# Mutational analysis of a minibinder against the phosphatase KdsC

The target is 3-deoxy-D-manno-octulosonate 8-phosphate phosphatase, KdsC, from Bacteroidales.

Target sequence: MSSIAYDLTQIKAFLFDIDGVLSRTTTLLGEDGNPLRTVNVRDGYALQYAVKRGYIVGIITGGYMPPMEARMAHLGVTEYYQQSRNKMRDLLKIMEKYRLAPHQVLYVGDDIPDIEVMRYVGLAVAPADASVEALEVADYISPVKSGEGIAREVIEQTLRAQGAWATQGEGLNW

Starting binder sequence: SFAENFYVQFSRMGLSPEEQAALERIVAALREGAPMEEFERIAEAFSPEIRRQSLRIIRKHKAYQ

None of these binders has been made or assayed; all structures and binding effects are computed predictions.

## Design 1: R52Y

Arg52, in helix 4 of the starting binder, grazes target Glu136. Carrying R52Y, the binder is predicted to be greatly impaired in binding relative to this parent. Tyr52 finds no lasting partner, binder Arg56 loses its contacts with target Glu136 and Val137, and binder Lys60 no longer rests against target Asp139. An aromatic ring in place of a flexible cation may unsettle the helix along this acidic patch.

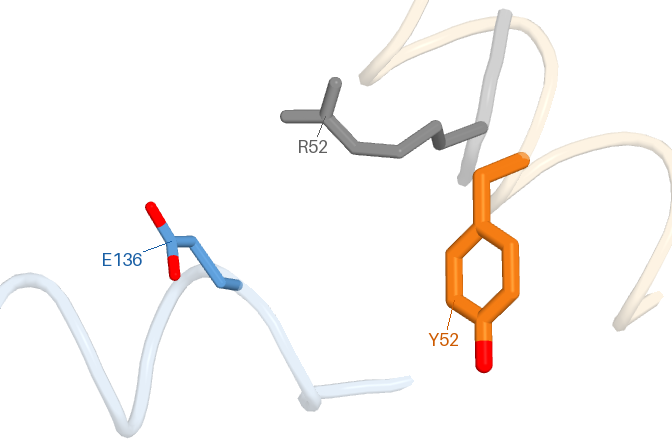
R52Y beside target Glu136, with the old side chain in gray, the new one in orange and the target in blue. Each close-up shows one of several predicted models, with close polar atoms joined by dashes; a bond that most other predictions lack is treated as absent in the text.

## Design 2: I57A

Binder Ile57, also in helix 4, lies against target Ala5 and Asp139. Predicted binding by the I57A variant surpasses that of the parent, and it becomes the new parent. Ala57 only brushes target Ala5. Binder Arg52 settles against target Glu136, while binder Asn5, Arg56 and Lys60 give up some of their contacts. A smaller side chain probably lets the helix seat more comfortably, which can matter more than keeping every contact.

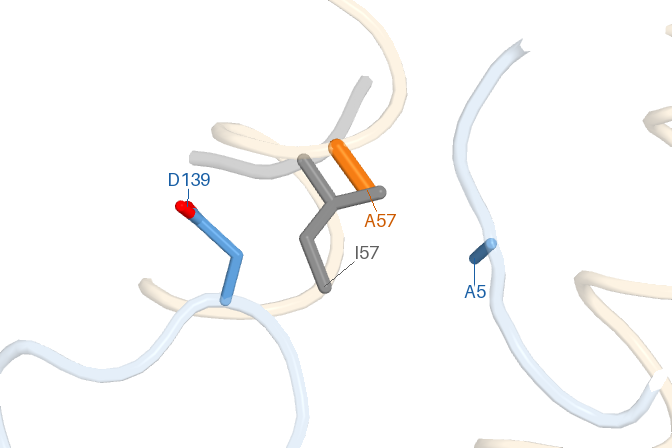
I57A with target Ala5 and Asp139.

## Design 3: F2Y/R56Y

Binder Phe2, in helix 1, rests on target Ala5 and Tyr6. Binder Arg56 hydrogen-bonds to the backbone of target Val137 and Ala138 and forms a salt bridge with Asp139. The F2Y/R56Y change severely hurts predicted binding, and the binder can no longer be placed reliably on the target. Exchanging a charge pair for a bulky ring at position 56 is a plausible cause, although this design does not separate the mutations.

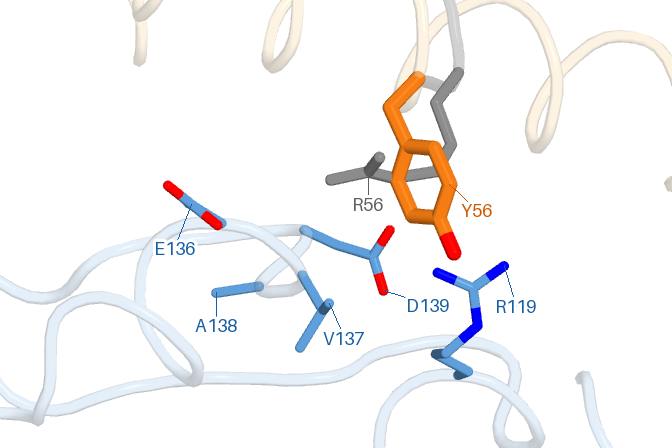
R56Y with target Arg119, Glu136, Val137, Ala138 and Asp139.

## Design 4: A57Y

The parent's Ala57 makes only glancing contact with target Ala5. With A57Y, the binder is predicted to bind far more weakly than the parent. No dependable arrangement of the complex emerges. Since alanine also outperforms isoleucine here, the likely explanation is that there is too little room for a tyrosine ring.

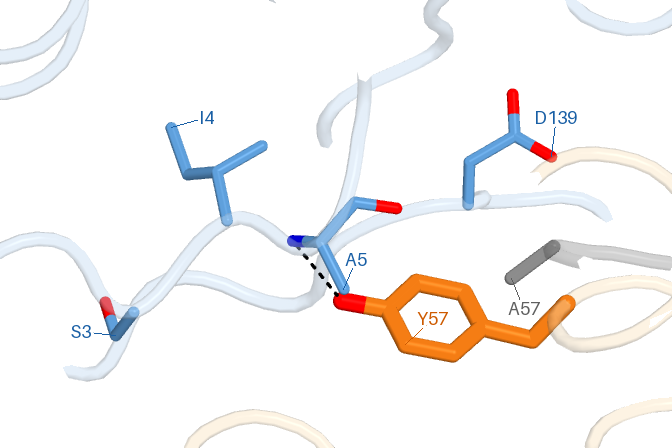
A57Y with target Ser3, Ile4, Ala5 and Asp139.

## Design 5: F10W

Binder Phe10, in helix 1, just reaches target Ala5. Computed binding by the F10W variant trails that of the parent. Trp10 keeps the same marginal contact, so the interface does not explain the loss. The larger ring may fit less well within the binder itself.

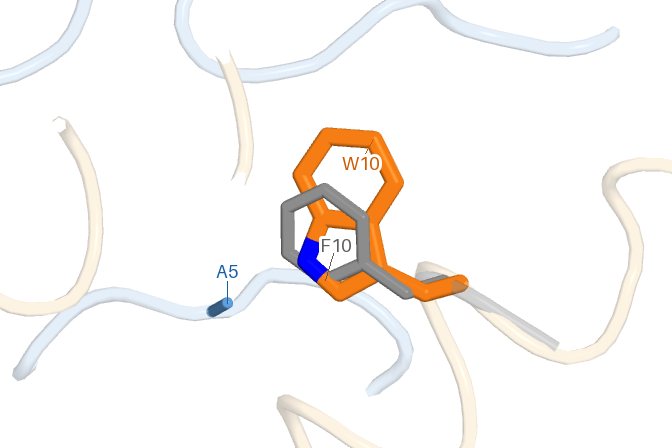
F10W beside target Ala5.

## Design 6: E49K/R56L

In helix 4, binder Glu49 skims target Leu135, while binder Arg56 holds the backbone of target Val137 and Ala138 and the carboxylate of Asp139. The E49K/R56L change is predicted to hurt binding. Lys49 lightly touches target Leu135, Glu136 and Ile141, and Leu56 retains only a faint contact with Asp139. Losing the arginine's polar bonds may be costly in this parent, but the charge reversal at position 49 could also contribute.

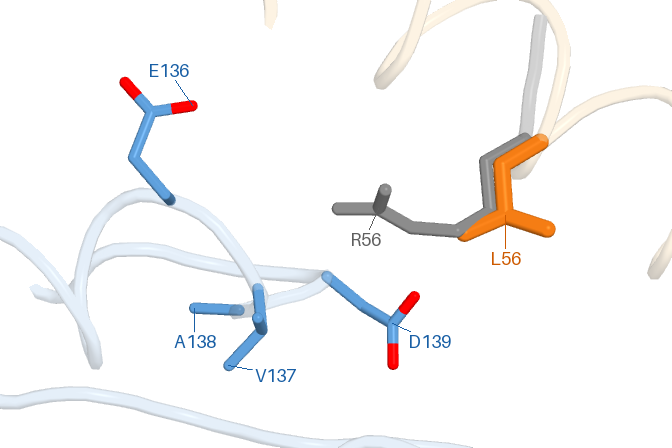
R56L with target Glu136, Val137, Ala138 and Asp139.

## Design 7: N5S/Q53R

Binder Asn5, in helix 1, lies against target Ser2 and hydrogen-bonds to its backbone. Binder Gln53, in helix 4, sits loosely by target Leu135, Glu136, Ala138 and Ile141. Carrying N5S/Q53R, the binder is improved in predicted binding, and both mutations join I57A in the parent.

Ser5 preserves the contacts of the asparagine, whereas Arg53 adds hydrogen bonds to the backbone of target Leu135 and Ala138. Arginine is well suited to reaching carbonyl oxygens near the end of a helix, especially in acidic surroundings. This offers a reason for the gain, though neither mutation is tested alone.

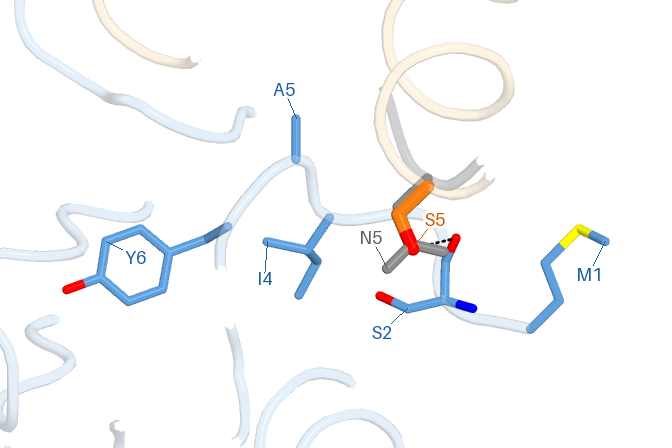
N5S with target Met1, Ser2, Ile4, Ala5 and Tyr6.

## Design 8: F2M/A57G

Binder Phe2 covers target Ala5 and Tyr6, and binder Ala57 lies just within reach of Ala5. Modelled binding by the F2M/A57G variant falls far behind that of the parent. Met2 keeps the same partners, but Gly57 makes no persistent contact, and binder Tyr64 comes away from target Tyr6 and His103. Glycine may destabilize helix 4, or methionine may support the region around target Tyr6 less well than a ring does.

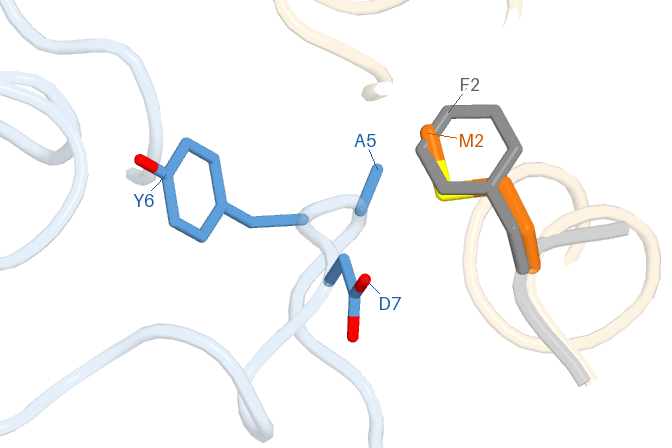
F2M with target Ala5, Tyr6 and Asp7.

## Design 9: F10L/R52W

Binder Phe10 grazes target Ala5, and binder Arg52 leans on target Glu136. The F10L/R52W change is expected to hurt binding greatly. Neither new side chain stays in touch with the target. The result echoes R52Y and suggests that position 52 accommodates aromatic rings poorly, although the loss of Phe10 may share the blame.

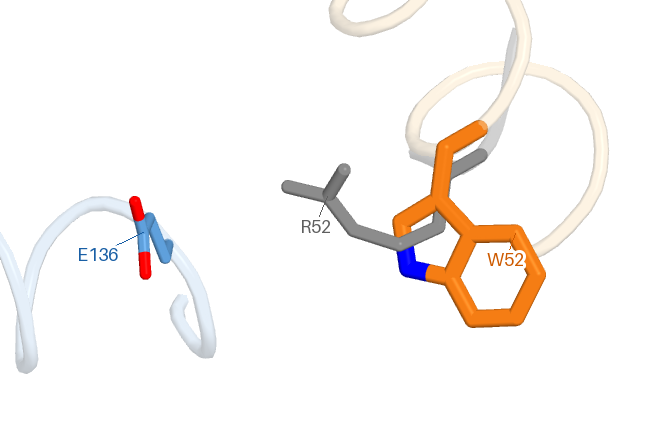
R52W beside target Glu136.

## Design 10: R53L/A57V

Binder Arg53 donates hydrogen bonds to the backbone of target Leu135 and Ala138, while binder Ala57 brushes target Ala5. Carrying R53L/A57V, the binder is essentially unchanged in predicted binding, and the parent is retained. Leu53 meets target Asp139, and Val57 fits against Ala5 and Asp139. Binder Arg56 regains its contacts with target Glu136 and Val137, and binder Lys60 its bond to the backbone of target Val121. These gains may offset the lost bonds of Arg53.

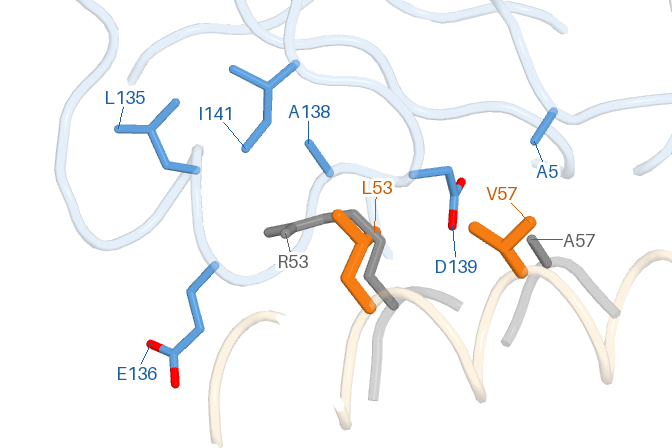
R53L/A57V with target Ala5, Leu135, Glu136, Ala138, Asp139 and Ile141.

## Design 11: S5R

Binder Ser5 touches target Ser2 and bonds to its backbone. Predicted binding by the S5R variant resembles that of the parent, and the mutation is not kept. Arg5 extends across target Ser2, Ile4 and Leu8 and hydrogen-bonds to the backbone of Ile4 and Tyr6, while binder His61 gains a bond and close contact with target Asp7. The cost of ordering and desolvating a long, charged side chain may cancel the benefit.

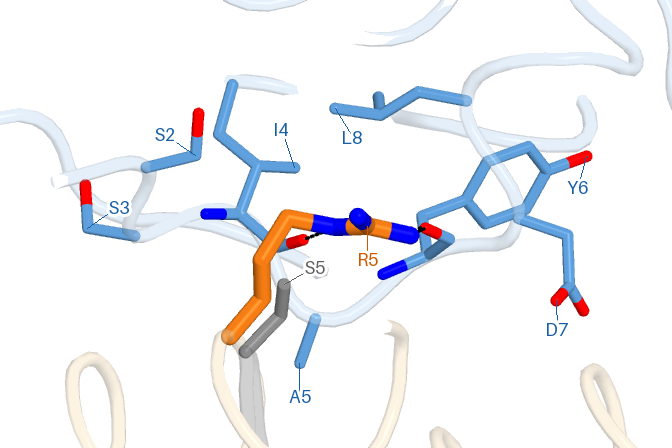
S5R with the target segment from Ser2 to Leu8.

## Design 12: Q9W

Binder Gln9, in helix 1, bridges separate target loops by bonding to the backbone of Ala5 and Asp139, and it lies against Ala5 and Tyr140. The Q9W change is neutral for computed binding and is not adopted. Trp9 gives up the hydrogen bonds but spreads over target Ala5, Tyr140 and Ile141. Nonpolar contact apparently compensates for the polar bridge.

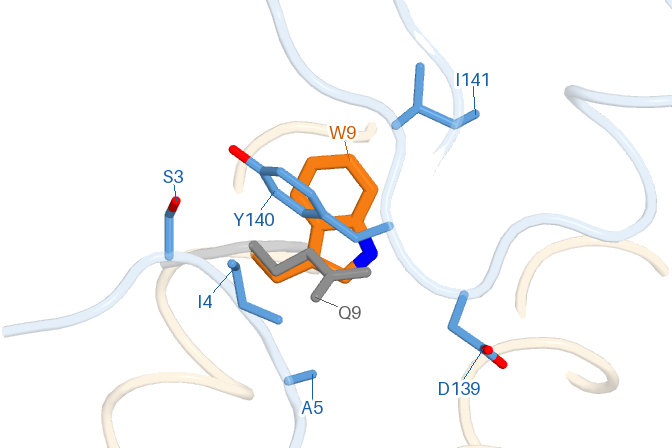
Q9W with target Ser3 to Ala5 and Asp139 to Ile141.

## Design 13: F2Y/R52K

Binder Phe2 sits on target Ala5 and Tyr6, and binder Arg52 against target Glu136. With F2Y/R52K, the binder is predicted to bind about as well as the parent, which stays in place. Tyr2 keeps the ring's contacts, Lys52 forms a salt bridge with target Glu136, and binder Arg53 picks up target Ile141. Both mutations conserve the essential chemistry, which probably explains their tolerance and points toward R56Y as the main liability in design 3.

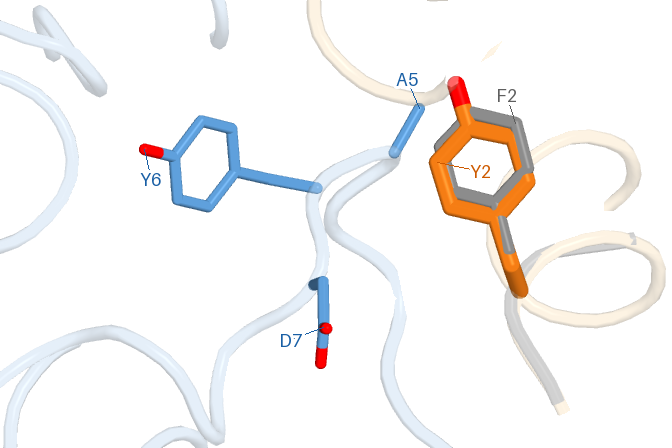
F2Y with target Ala5, Tyr6 and Asp7.

## Design 14: R56M

In this parent, Arg56 bonds to the backbone of target Ala138 and pairs with target Asp139. Modelled binding by the R56M variant is close to that of the parent, and arginine is retained. Met56 scarcely reaches Asp139, so the salt bridge appears dispensable here. The unfavorable designs with tyrosine or leucine at this position carry additional mutations and lack binder Arg53, which may now secure the same target segment. Methionine's flexibility may also help.

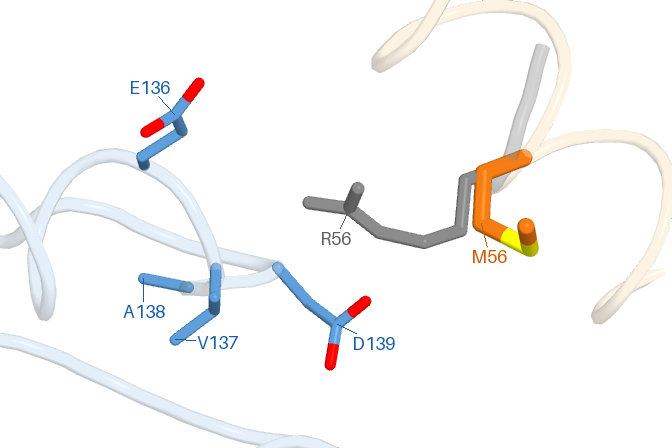
R56M with target Glu136, Val137, Ala138 and Asp139.

## Design 15: S5E/F10V

Binder Ser5 bonds to the backbone of target Ser2, and binder Phe10 lightly touches target Ala5. The S5E/F10V change sharply weakens predicted binding. The complex is too uncertain for new contacts to be assigned. A glutamate side chain cannot donate a hydrogen bond as serine can, and valine is both smaller than phenylalanine and less suited to a helix, so either could be responsible.

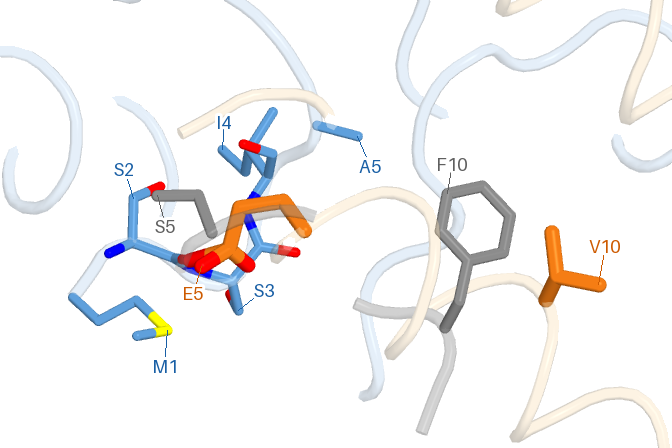
S5E/F10V with the target segment from Met1 to Ala5.

## Design 16: K60Q

Binder Lys60, in helix 4, bonds to the backbone of target Gly122 and forms a salt bridge with target Asp139. Carrying K60Q, the binder is impaired in predicted binding relative to the parent. Gln60 keeps the Gly122 bond and meets target Tyr6, but the salt bridge is gone. Binder Tyr64 loses contact with Tyr6, and binder Arg56 gains bonds to the backbone of target Val121 and Gly122. This rearrangement seems unable to replace a positive charge at position 60.

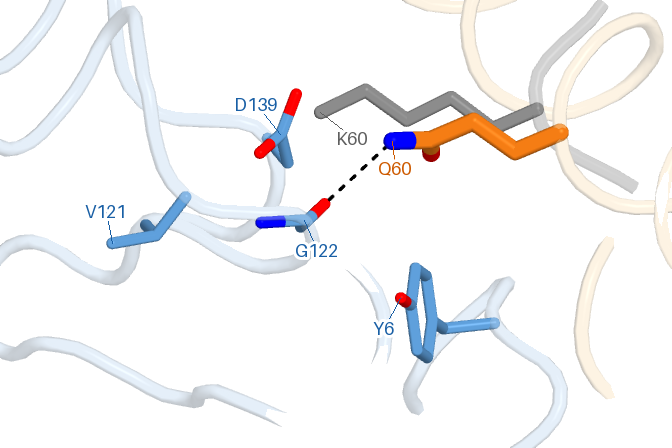
K60Q with target Tyr6, Val121, Gly122 and Asp139.

## Design 17: S5L/R12L

In helix 1, binder Ser5 is hydrogen-bonded to target Ser2, while binder Arg12 only skims target Ser3. Computed binding by the S5L/R12L variant lags far behind that of the parent. No trustworthy binding geometry is found, so contacts cannot identify the cause. Leucine removes side-chain hydrogen bonding at both sites, and the charge of Arg12 may matter more than its slight contact suggests.

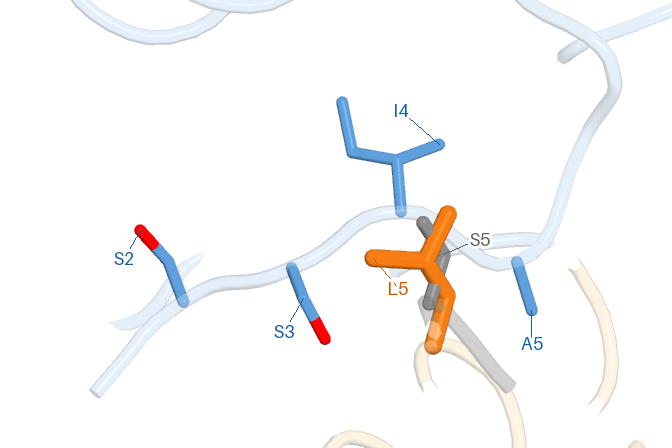
S5L with target Ser2, Ser3, Ile4 and Ala5.

## Design 18: E4M

Binder Glu4, in helix 1, lies alongside target Met1. The E4M change is predicted to be neutral for binding and is not carried forward. Met4 makes the same contact, which suggests that the charge at this position matters little.

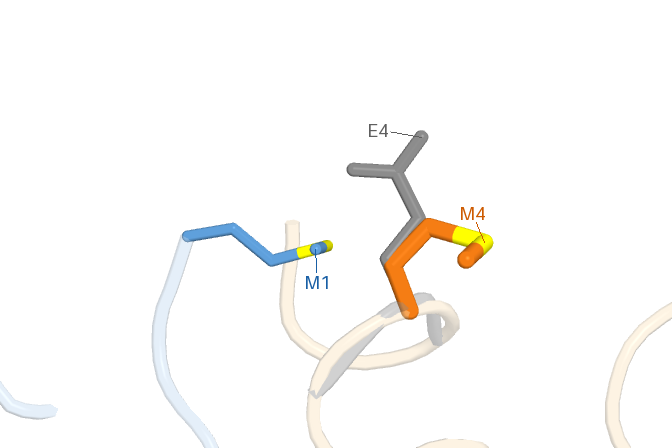
E4M beside target Met1.

## Design 19: R52K/R53Y

Binder Arg52 rests against target Glu136, and binder Arg53 bonds to the backbone of target Leu135 and Ala138. Carrying R52K/R53Y, the binder is about unchanged in predicted binding, and the parent stands. Lys52 has no stable partner, while Tyr53 lies along target Asp139, Tyr140 and Ile141 and bonds to the Ile141 backbone. Binder Arg12 gains a hydrogen bond to target Tyr140, and binder Arg56 trades its salt bridge for contacts with target Glu136 and Val137. One network appears to replace another of similar value.

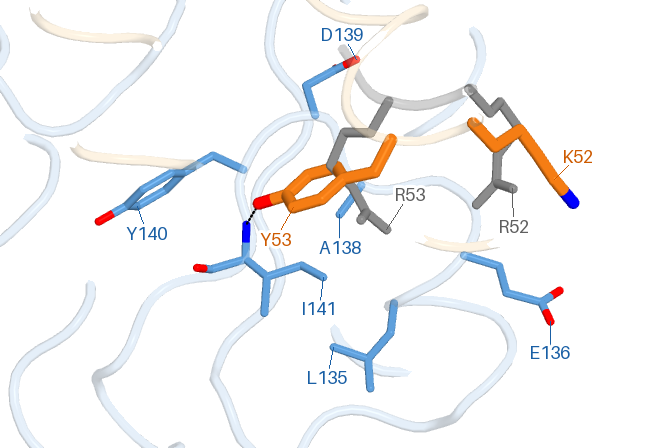
R52K/R53Y with target Leu135, Glu136 and Ala138 to Ile141.

## The resulting binder: N5S/Q53R/I57A

The best binder overall is design 7, which carries N5S/Q53R/I57A. It is predicted to bind far better than the starting binder, and its interface is modelled with confidence.

Final binder sequence: SFAESFYVQFSRMGLSPEEQAALERIVAALREGAPMEEFERIAEAFSPEIRRRSLRAIRKHKAYQ

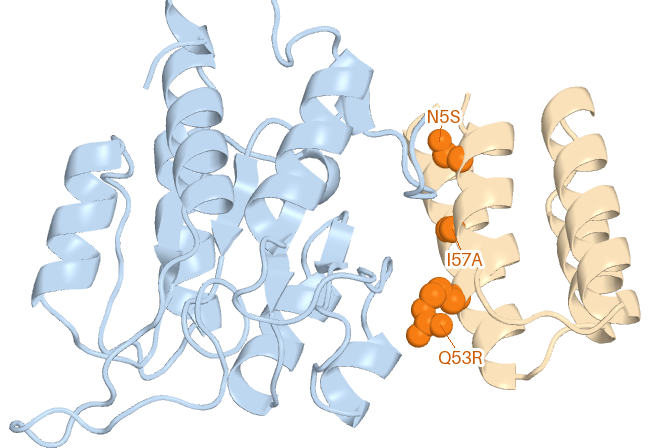
The final complex, with the target in pale blue, the binder in pale orange and the side chains changed by N5S/Q53R/I57A as orange spheres.

## What KdsC asks of a binder

Along the target's N-terminal segment, the predictions favor a helix 1 that combines nonpolar contact with backbone recognition. Phenylalanine or tyrosine at binder position 2 covers target Ala5 and Tyr6, binder Phe6 adjoins Ala5, and binder Val8 meets target Met1 and Ser3. A hydrogen-bond donor such as serine or arginine suits position 5. Position 9 reaches target Ala5 and Tyr140 with either glutamine or tryptophan, and position 4 accepts glutamate or methionine.

Around target Glu136 and Asp139, the predictions favor flexible cations on helix 4: lysine at 60, arginine or lysine at 52, and arginine at 53 to reach backbone carbonyls. Leucine or tyrosine can serve at 53 alongside other mutations, and Arg56 can yield to methionine when Arg53 is present. Position 57 is best kept small, with alanine preferred to isoleucine and valine tolerated beside Leu53. Binder Tyr64 completes the interface against target Tyr6 and His103.

The predictions disfavor aromatic rings at binder positions 52 and 57, and probably at 56, as well as loss of the charge at 60 and replacement of Phe10. F2M/A57G, E49K/R56L, S5E/F10V and S5L/R12L are unfavorable as pairs, with the share of each mutation unresolved. Added contacts alone do not ensure better predicted binding; the size and charge of each side chain must also suit its site.